# A Helical Binder on a Bacterial Phosphohydrolase: A Study in Side-Chain Replacement

One tryptophan gives this site its character. It sits on a helix of a bacterial phosphohydrolase, a broad aromatic surface with isoleucine, methionine and small alanines nearby. Around that greasy patch lie charged residues of both signs, and two tyrosines and a glutamine mark another edge. The binder is a 73-residue minibinder that lays three helices across the site. Every structure and every binding outcome described here is computed; none has been measured in a laboratory.

Target sequence: MSDWLNRAMACAAIYHAGQTDKAGQDYIFHLKRVADRLSGDDQAVAWLHDIIEDTCYRMASLQQAFPVHIANAVDAMTKRGGESYATYLNRVKTNDMALRVKLADIADNSDPERLAKLDEKTRQRLKKKYETALEILLQEGE

Starting binder sequence: NKPHSPNYYEFLNQISEEELKEIFKKVAKRVKKFEKKNPNATPEEIDEFAMKAFDEIVSEFEKKYEEFKKALR

The predicted pose of the binder on its target:
Amino acid sequence: MSDWLNRAMACAAIYHAGQTDKAGQDYIFHLKRVADRLSGDDQAVAWLHDIIEDTCYRMASLQQAFPVHIANAVDAMTKRGGESYATYLNRVKTNDMALRVKLADIADNSDPERLAKLDEKTRQRLKKKYETALEILLQEGE
Amino acid sequence: NKPHSPNYYEFLNQISEEELKEIFKKVAKRVKKFEKKNPNATPEEIDEFAMKAFDEIVSEFEKKYEEFKKALR
């Protein structure tokens, strides 16, 4: 069990307050499902993985509140402005913790029950997006 | 700052979506009151208050769960 889990959840409670996913469900439920697929400090990273990208929480604050290995994983998972999706995913691959959390994130986003709430065109588009993402993330090589 | 028991972490892993929503709503409400009373609070002070509030609220829910389990035995 991670010593950082309760702190990560407290931050999520504050900074993701009132946010919803595309289906109108509270965003925190996505975070919980991602964390539930993981163990140890990976769970804390799961709760934090979108906090820099989607809220006013700053990386400097996260670096002060959490150990460097958690902060680095969240930083790796934070897409930069103007960055291609492929460049982003290749950065995620360089951090083992970020990779594990990103794979769990994709698993939740591609859950058939969640995708079934979307129209057919959107569902097929997202299925292909996640298939392409997995090809990049799981590709062995240089 | 205090270490939490294994029962605390077991509760967190078993928490229902309804319980999670209720806990997070209570934490957000307490932090909002703190920010109103402390308009010059730093981000660090807000984060420390939020963690303490989260710990207290989760502990209240965990105690009720443990009392319920004992009543079933």

The tryptophan is the target's Trp47. Each variant below is compared with the parent sequence, meaning the best design so far.

## Glu17Lys

The short version for Glu17Lys: likely better binding, so the swap is carried forward. Position 17 lies near the start of the binder's second helix. Glu17 packs against the target's Phe29 and forms a salt bridge with Arg33. Lys17 keeps the Phe29 contact but gives up the bridge, so the local contacts do not explain the gain. Part of it may come from the binder's Tyr9, which now hydrogen-bonds to Asp36 and touches Leu5 and Met9, though it leaves Met1.

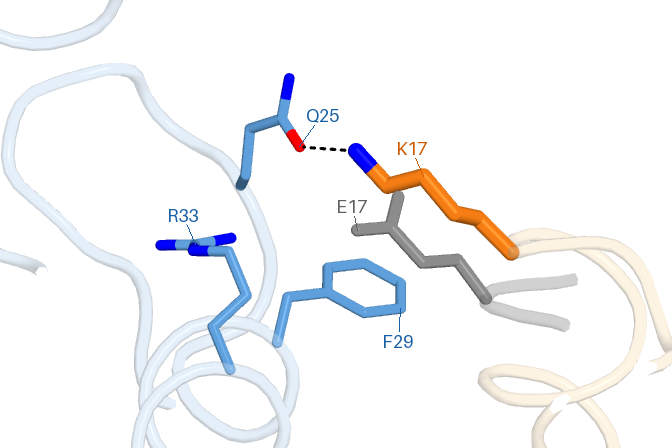
Glu17Lys in close-up, with the old side chain in gray, the new one in orange and the target's Gln25, Phe29 and Arg33 in blue. In every panel, a dashed line is a polar contact in that particular model; the discussion ignores those that don't recur across predictions.

## Phe24Met

Phe24Met in the binder, when compared with the parent sequence, is predicted to produce much looser binding, and the parent stays. Phe24, midway along helix 2, rests on the target's Ala13, Ile28 and Trp47. Met24 reaches Ile14 and Ala17 instead, and the whole pose shifts. The binder's Tyr9 loses Leu5, Asp36 and Trp47, while Leu12 picks up Trp47. A likely reason is that methionine lacks the aromatic ring that suits Trp47.

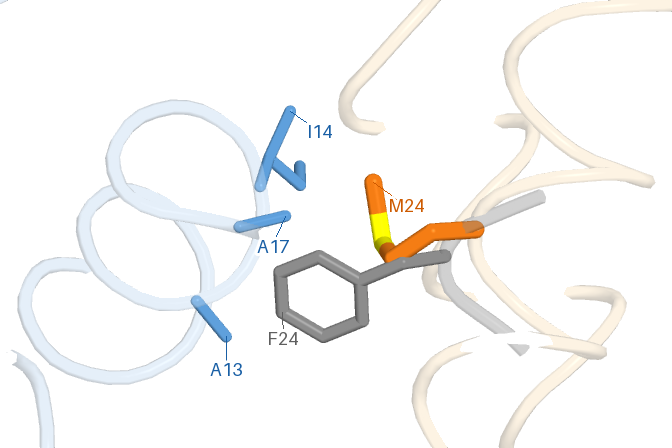
Phe24Met near the target's Ala13, Ile14 and Ala17, with the old binder laid onto the new pose.

## Lys17Glu/Lys21Met

On this prediction, Lys17Glu/Lys21Met would make binding far weaker, and neither swap is kept. Both positions face the target from helix 2. Residue 17 touches Phe29 before and after, and the returning glutamate does not recover its bridge to Arg33. Lys21 has a salt bridge with Asp26; Met21 packs on Asp26, Ile28 and Phe29 but cannot pair with the acid. That lost charge pairing may matter most, though the two swaps are not separated here.

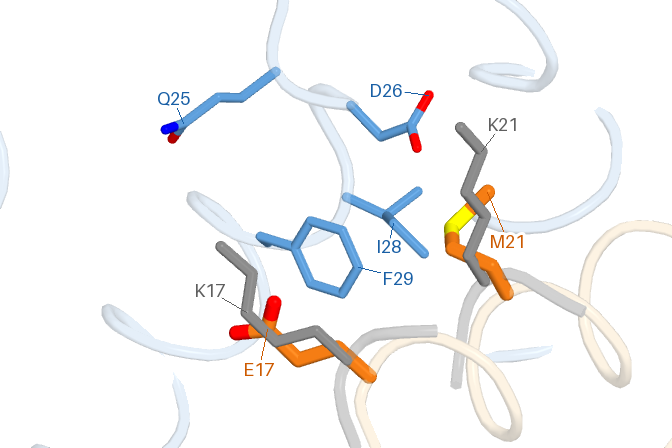
Lys17Glu and Lys21Met beside the target's Gln25, Asp26, Ile28 and Phe29.

## Tyr8Asn

The short version for Tyr8Asn: likely far worse binding, and the parent sequence stands. Tyr8, on the binder's first helix, packs against the target's Asn6. The model does not place the variant reliably, so there are no new contacts to compare. Asparagine is much smaller and has no ring, and it probably covers Asn6 less well.

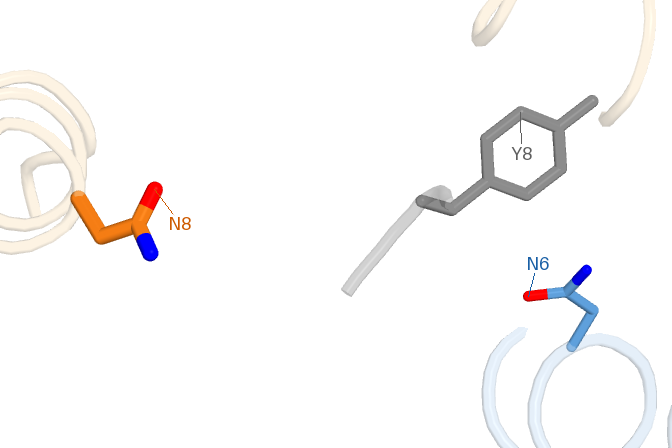
Tyr8Asn at the target's Asn6, with the variant laid onto the earlier design's pose.

## Lys17Tyr/Asp47Val

Lys17Tyr/Asp47Val in the binder, when compared with the parent sequence, is expected to produce much looser binding; both swaps are dropped. Tyr17 still packs on the target's Phe29, as Lys17 does. On helix 3, Asp47 hydrogen-bonds to the target's Tyr15 and Tyr57, whereas Val47 leans on Arg7 and Cys11. Valine's side chain cannot hydrogen-bond, which may account for much of the loss, but the pair was tested only together.

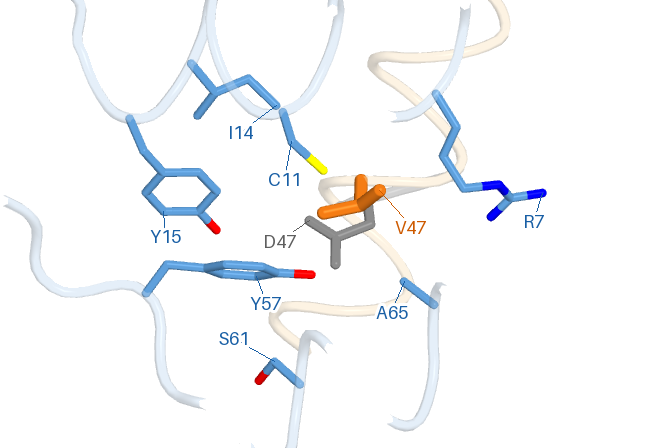
Asp47Val among the target's Arg7, Cys11, Ile14, Tyr15, Tyr57, Ser61 and Ala65.

## Lys21Arg

On this prediction, Lys21Arg would make binding stronger, and arginine joins the parent sequence. Lys21 packs on the target's Asp26 and forms a salt bridge with it. Arg21 does both and also lies against Phe29. Arginine keeps the positive charge while offering a larger, flatter group, which plausibly suits an acid with an aromatic ring close by.

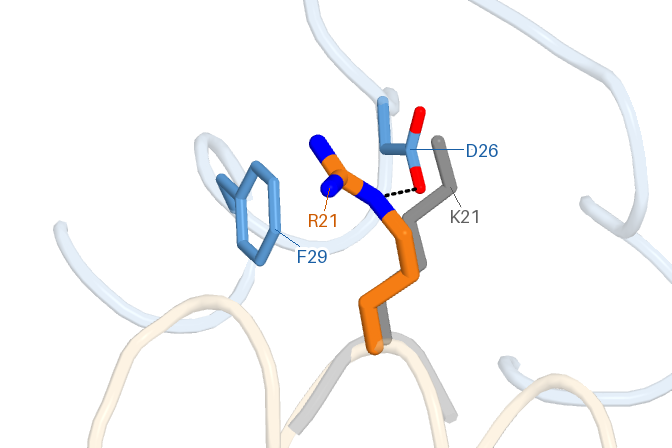
Lys21Arg beside the target's Asp26 and Phe29.

## Asn7Asp/Ala50Pro

The short version for Asn7Asp/Ala50Pro: likely far worse binding, with neither swap retained. Asn7, on helix 1, packs on the target's Met1, and Ala50, within helix 3, packs on Ile14. Neither replacement is placed with confidence. Proline tends to disrupt a helix, so Ala50Pro is a reasonable suspect, but the pair cannot be pulled apart.

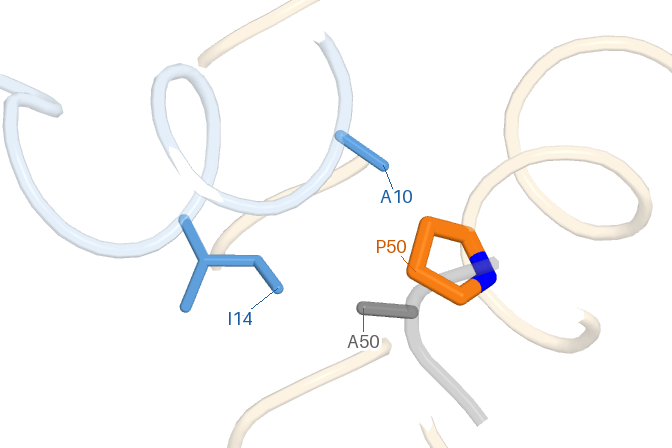
Ala50Pro next to the target's Ala10 and Ile14.

## Tyr8Trp/Phe24Tyr/Ala28Gly

Tyr8Trp/Phe24Tyr/Ala28Gly in the binder, when compared with the parent sequence, is modelled as giving much looser binding, and the parent is unchanged. Tyr8 packs on the target's Asn6. Phe24 fills the space by Met9, Ala13, Ile28 and Trp47, and Ala28 only grazes Ala13, Ile14 and Ala17. The variant has no dependable pose, so its contacts explain nothing, and blame cannot be assigned among the three.

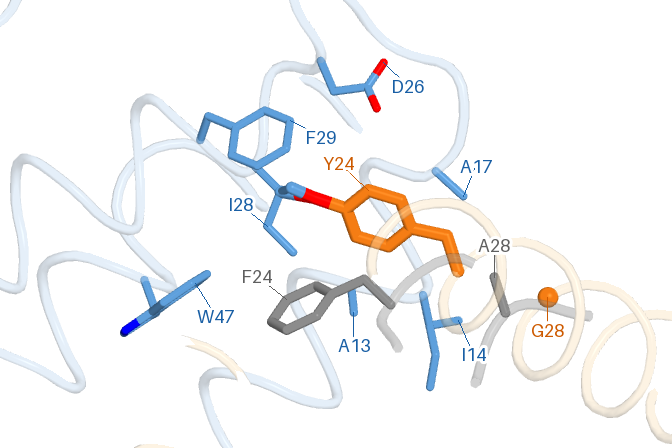
Phe24Tyr and Ala28Gly near the target's Ala13, Ile14, Ala17, Asp26, Ile28, Phe29 and Trp47.

## Tyr9Phe

On this prediction, Tyr9Phe would make binding far weaker, and tyrosine remains. Tyr9, on helix 1, packs on the target's Leu5, Met9 and Trp47 and hydrogen-bonds to Asp36. Phe9 keeps Leu5, gains Gln43 and loses the rest. The swap removes only a hydroxyl, so the missing hydrogen bond is the likeliest cause.

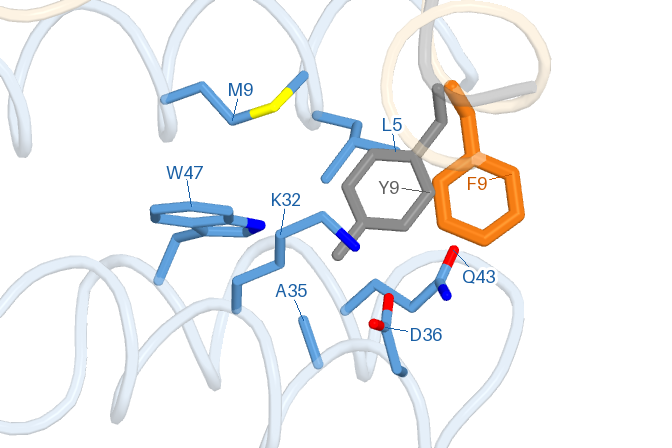
Tyr9Phe among the target's Leu5, Met9, Lys32, Ala35, Asp36, Gln43 and Trp47.

## Leu12Glu/Lys17Arg/Ala50Pro

The short version for Leu12Glu/Lys17Arg/Ala50Pro: likely far worse binding, and none of the three goes forward. In the parent, Leu12 on helix 1 packs on the target's Met9, Lys17 on Phe29 and Ala50 on Ile14. No reliable pose shows what replaces these contacts. A charged glutamate is a poor partner for greasy Met9, but the other two swaps may contribute as much.

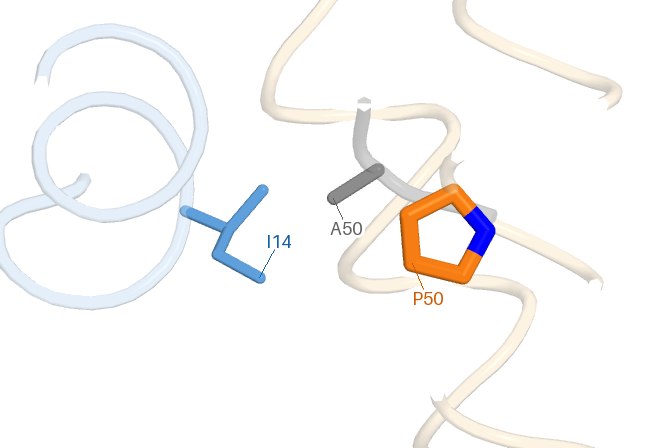
Ala50Pro at the target's Ile14, with the variant laid onto the earlier design's pose.

## Leu12Tyr

Leu12Tyr in the binder, when compared with the parent sequence, is predicted to produce much looser binding, so leucine stays. Here position 12 is tested alone. Leu12 packs on the target's Met9; where Tyr12 would settle is uncertain in the model. Tyrosine is bulkier and more polar, and may simply not fit where leucine does.

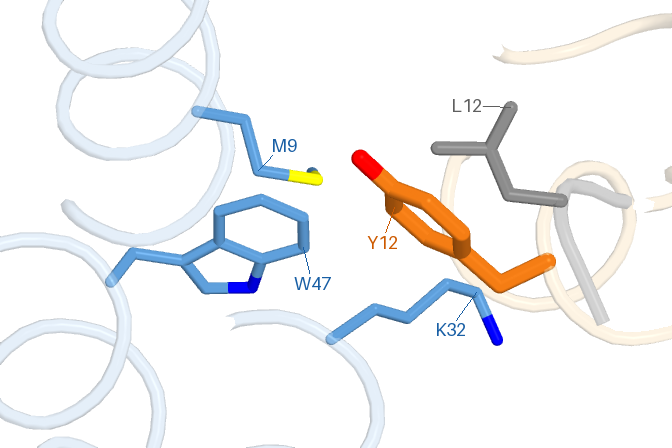
Leu12Tyr near the target's Met9, Lys32 and Trp47, with the variant laid onto the earlier design's pose.

## Ala50Phe

On this prediction, Ala50Phe would make binding far weaker, and alanine is retained. Ala50 packs its small side chain on the target's Ile14 from helix 3. The model gives no trustworthy placement for Phe50. A large ring probably needs more room than alanine leaves between the helices.

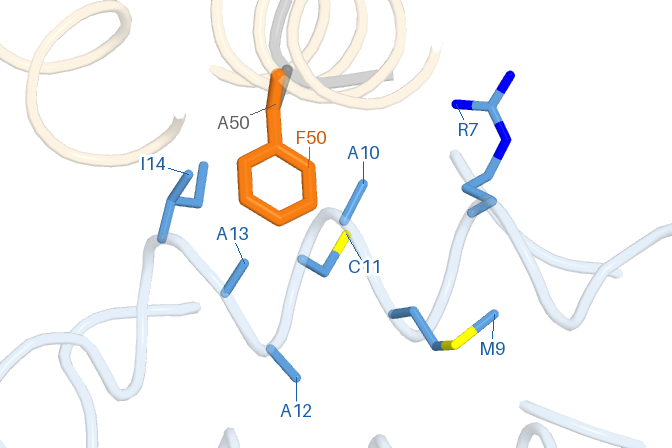
Ala50Phe facing the target's Arg7, Met9, Ala10, Cys11, Ala12, Ala13 and Ile14, with the variant laid onto the earlier design's pose.

## Ala28Gly/Phe54Tyr

The short version for Ala28Gly/Phe54Tyr: likely far worse binding, and the parent sequence holds. Ala28 makes only glancing contact with the target's Ala13, Ile14 and Ala17. Phe54, on helix 3, packs on Asn6, Met9 and Ala10. With no dependable pose for the variant, the contacts cannot say which swap does the harm.

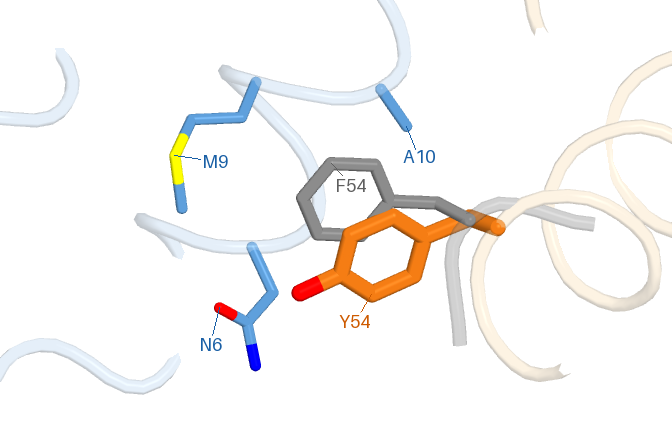
Phe54Tyr beside the target's Asn6, Met9 and Ala10, with the variant laid onto the earlier design's pose.

## His4Glu/Lys32Ala

His4Glu/Lys32Ala in the binder, when compared with the parent sequence, is predicted to produce tighter binding, and both swaps are carried forward. His4, in the loop before helix 1, packs on the target's Asp3 and hydrogen-bonds to it; Glu4 holds no lasting contact. Residue 32, on helix 2, has none before or after. The contacts therefore do not explain the gain, and the two swaps are not separated.

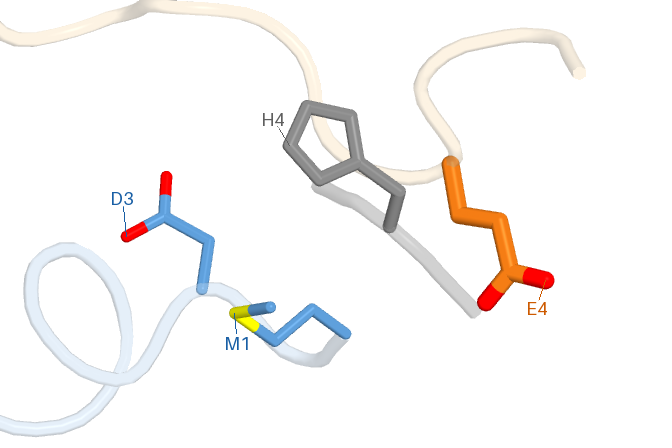
His4Glu near the target's Met1 and Asp3.

## Leu20Arg/Arg21Met

On this prediction, Leu20Arg/Arg21Met would make binding far weaker, and both are rejected. Leu20 packs on the target's Phe29 and Lys32, and Arg21 pairs with Asp26 while resting on Phe29. The variant's pose is unreliable. Methionine cannot replace Arg21's charge, a plausible part of the loss, though Leu20Arg may do equal damage.

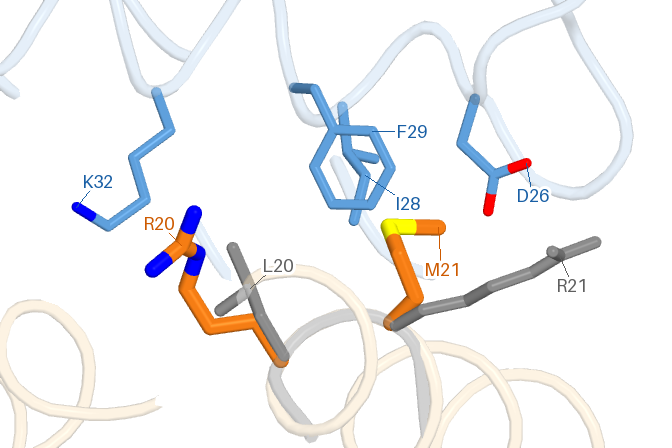
Leu20Arg and Arg21Met by the target's Asp26, Ile28, Phe29 and Lys32, with the variant laid onto the earlier design's pose.

## Glu48Gly

The short version for Glu48Gly: likely no real change in binding, and the parent sequence is kept. Glu48, on helix 3, forms a salt bridge with the target's Arg7, and Gly48 makes no steady contact at all. The bridge seems to add little in the model, perhaps because it is exposed to water.

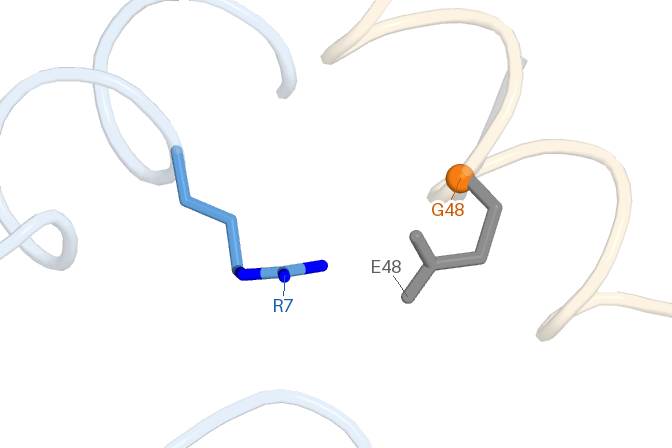
Glu48Gly at the target's Arg7.

## Val27Thr

Val27Thr in the binder, when compared with the parent sequence, is expected to produce looser binding, a plain loss rather than a large one, and valine stays. Both side chains pack on the target's Ala13 from helix 2. Elsewhere, the binder's Met51 and Phe54 lose their contact with Asn6. Threonine is close to valine in size but more polar, which probably suits this greasy spot less.

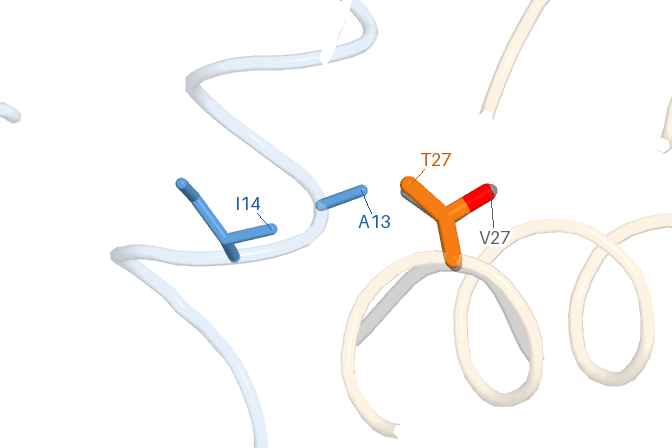
Val27Thr against the target's Ala13 and Ile14.

## Lys17Glu/Met51Leu/Asp55Lys

On this prediction, Lys17Glu/Met51Leu/Asp55Lys would make binding stronger, and all three swaps enter the parent sequence. Glu17 keeps Phe29 and now bridges to the target's Arg33. Leu51, on helix 3, packs on Asn6 and Arg7 just as Met51 does. Asp55 has no steady contact, while Lys55 forms a salt bridge with Asp3 and packs on Asn6. The binder's Tyr8 and Tyr9 also gain hydrogen bonds to Asn6, though Tyr9 leaves Leu5 and Met9. The new charge pairs may help, but no single swap can be credited.

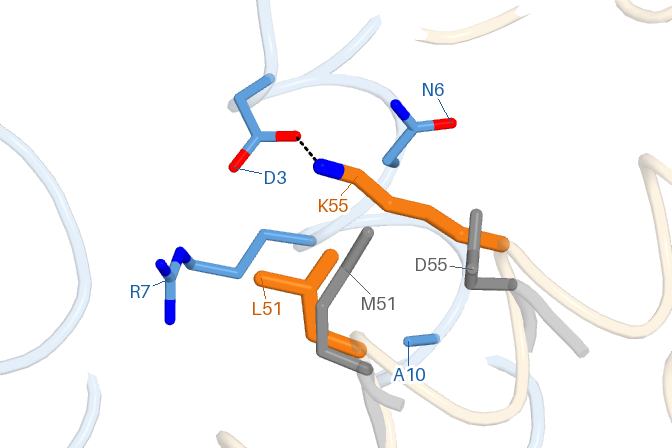
Met51Leu and Asp55Lys near the target's Asp3, Asn6, Arg7 and Ala10.

## The best design

This last variant is the best overall, and it is predicted to bind far better than the starting design. It differs from the start at His4Glu, Lys21Arg, Lys32Ala, Met51Leu and Asp55Lys; position 17 is glutamate again.

Final binder sequence: NKPESPNYYEFLNQISEEELREIFKKVAKRVAKFEKKNPNATPEEIDEFALKAFKEIVSEFEKKYEEFKKALR

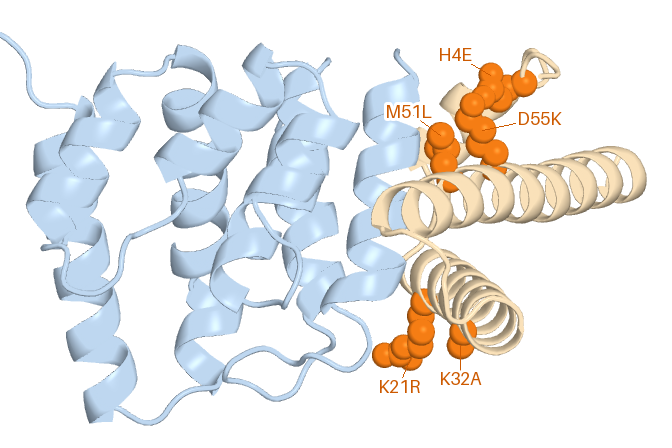
The whole final complex, with the target in pale blue, the binder in pale orange and the side chains that differ from the start as orange spheres.

## What this target wants from a binder

The predictions favor a greasy core on the binder's helices. Position 24 wants phenylalanine against Trp47, Ile28 and the alanines: methionine alone fares far worse, and tyrosine fails only in company. Position 12 wants leucine over Met9, and position 27 prefers valine to threonine. Leu20 and Phe54 look worth keeping, though each was changed only alongside another residue. Position 50 wants something small, since phenylalanine fails alone and proline fails in both combinations that include it.

Around that core, the predictions favor matched polarity. Position 21 wants a positive charge for Asp26, with arginine better than lysine. Position 9 wants tyrosine, hydroxyl included, and position 8 wants tyrosine rather than asparagine. Asp47, facing Tyr15 and Tyr57, is probably best left alone, and a lysine at 55 may help by pairing with Asp3.

Some positions stay open. At 17, lysine wins alone, yet glutamate returns within a winning combination, so neither is settled. Glu48 appears dispensable despite its salt bridge. What to avoid is clearer: bulk or proline at 50, loss of the aromatic ring at 24, and loss of positive charge at 21.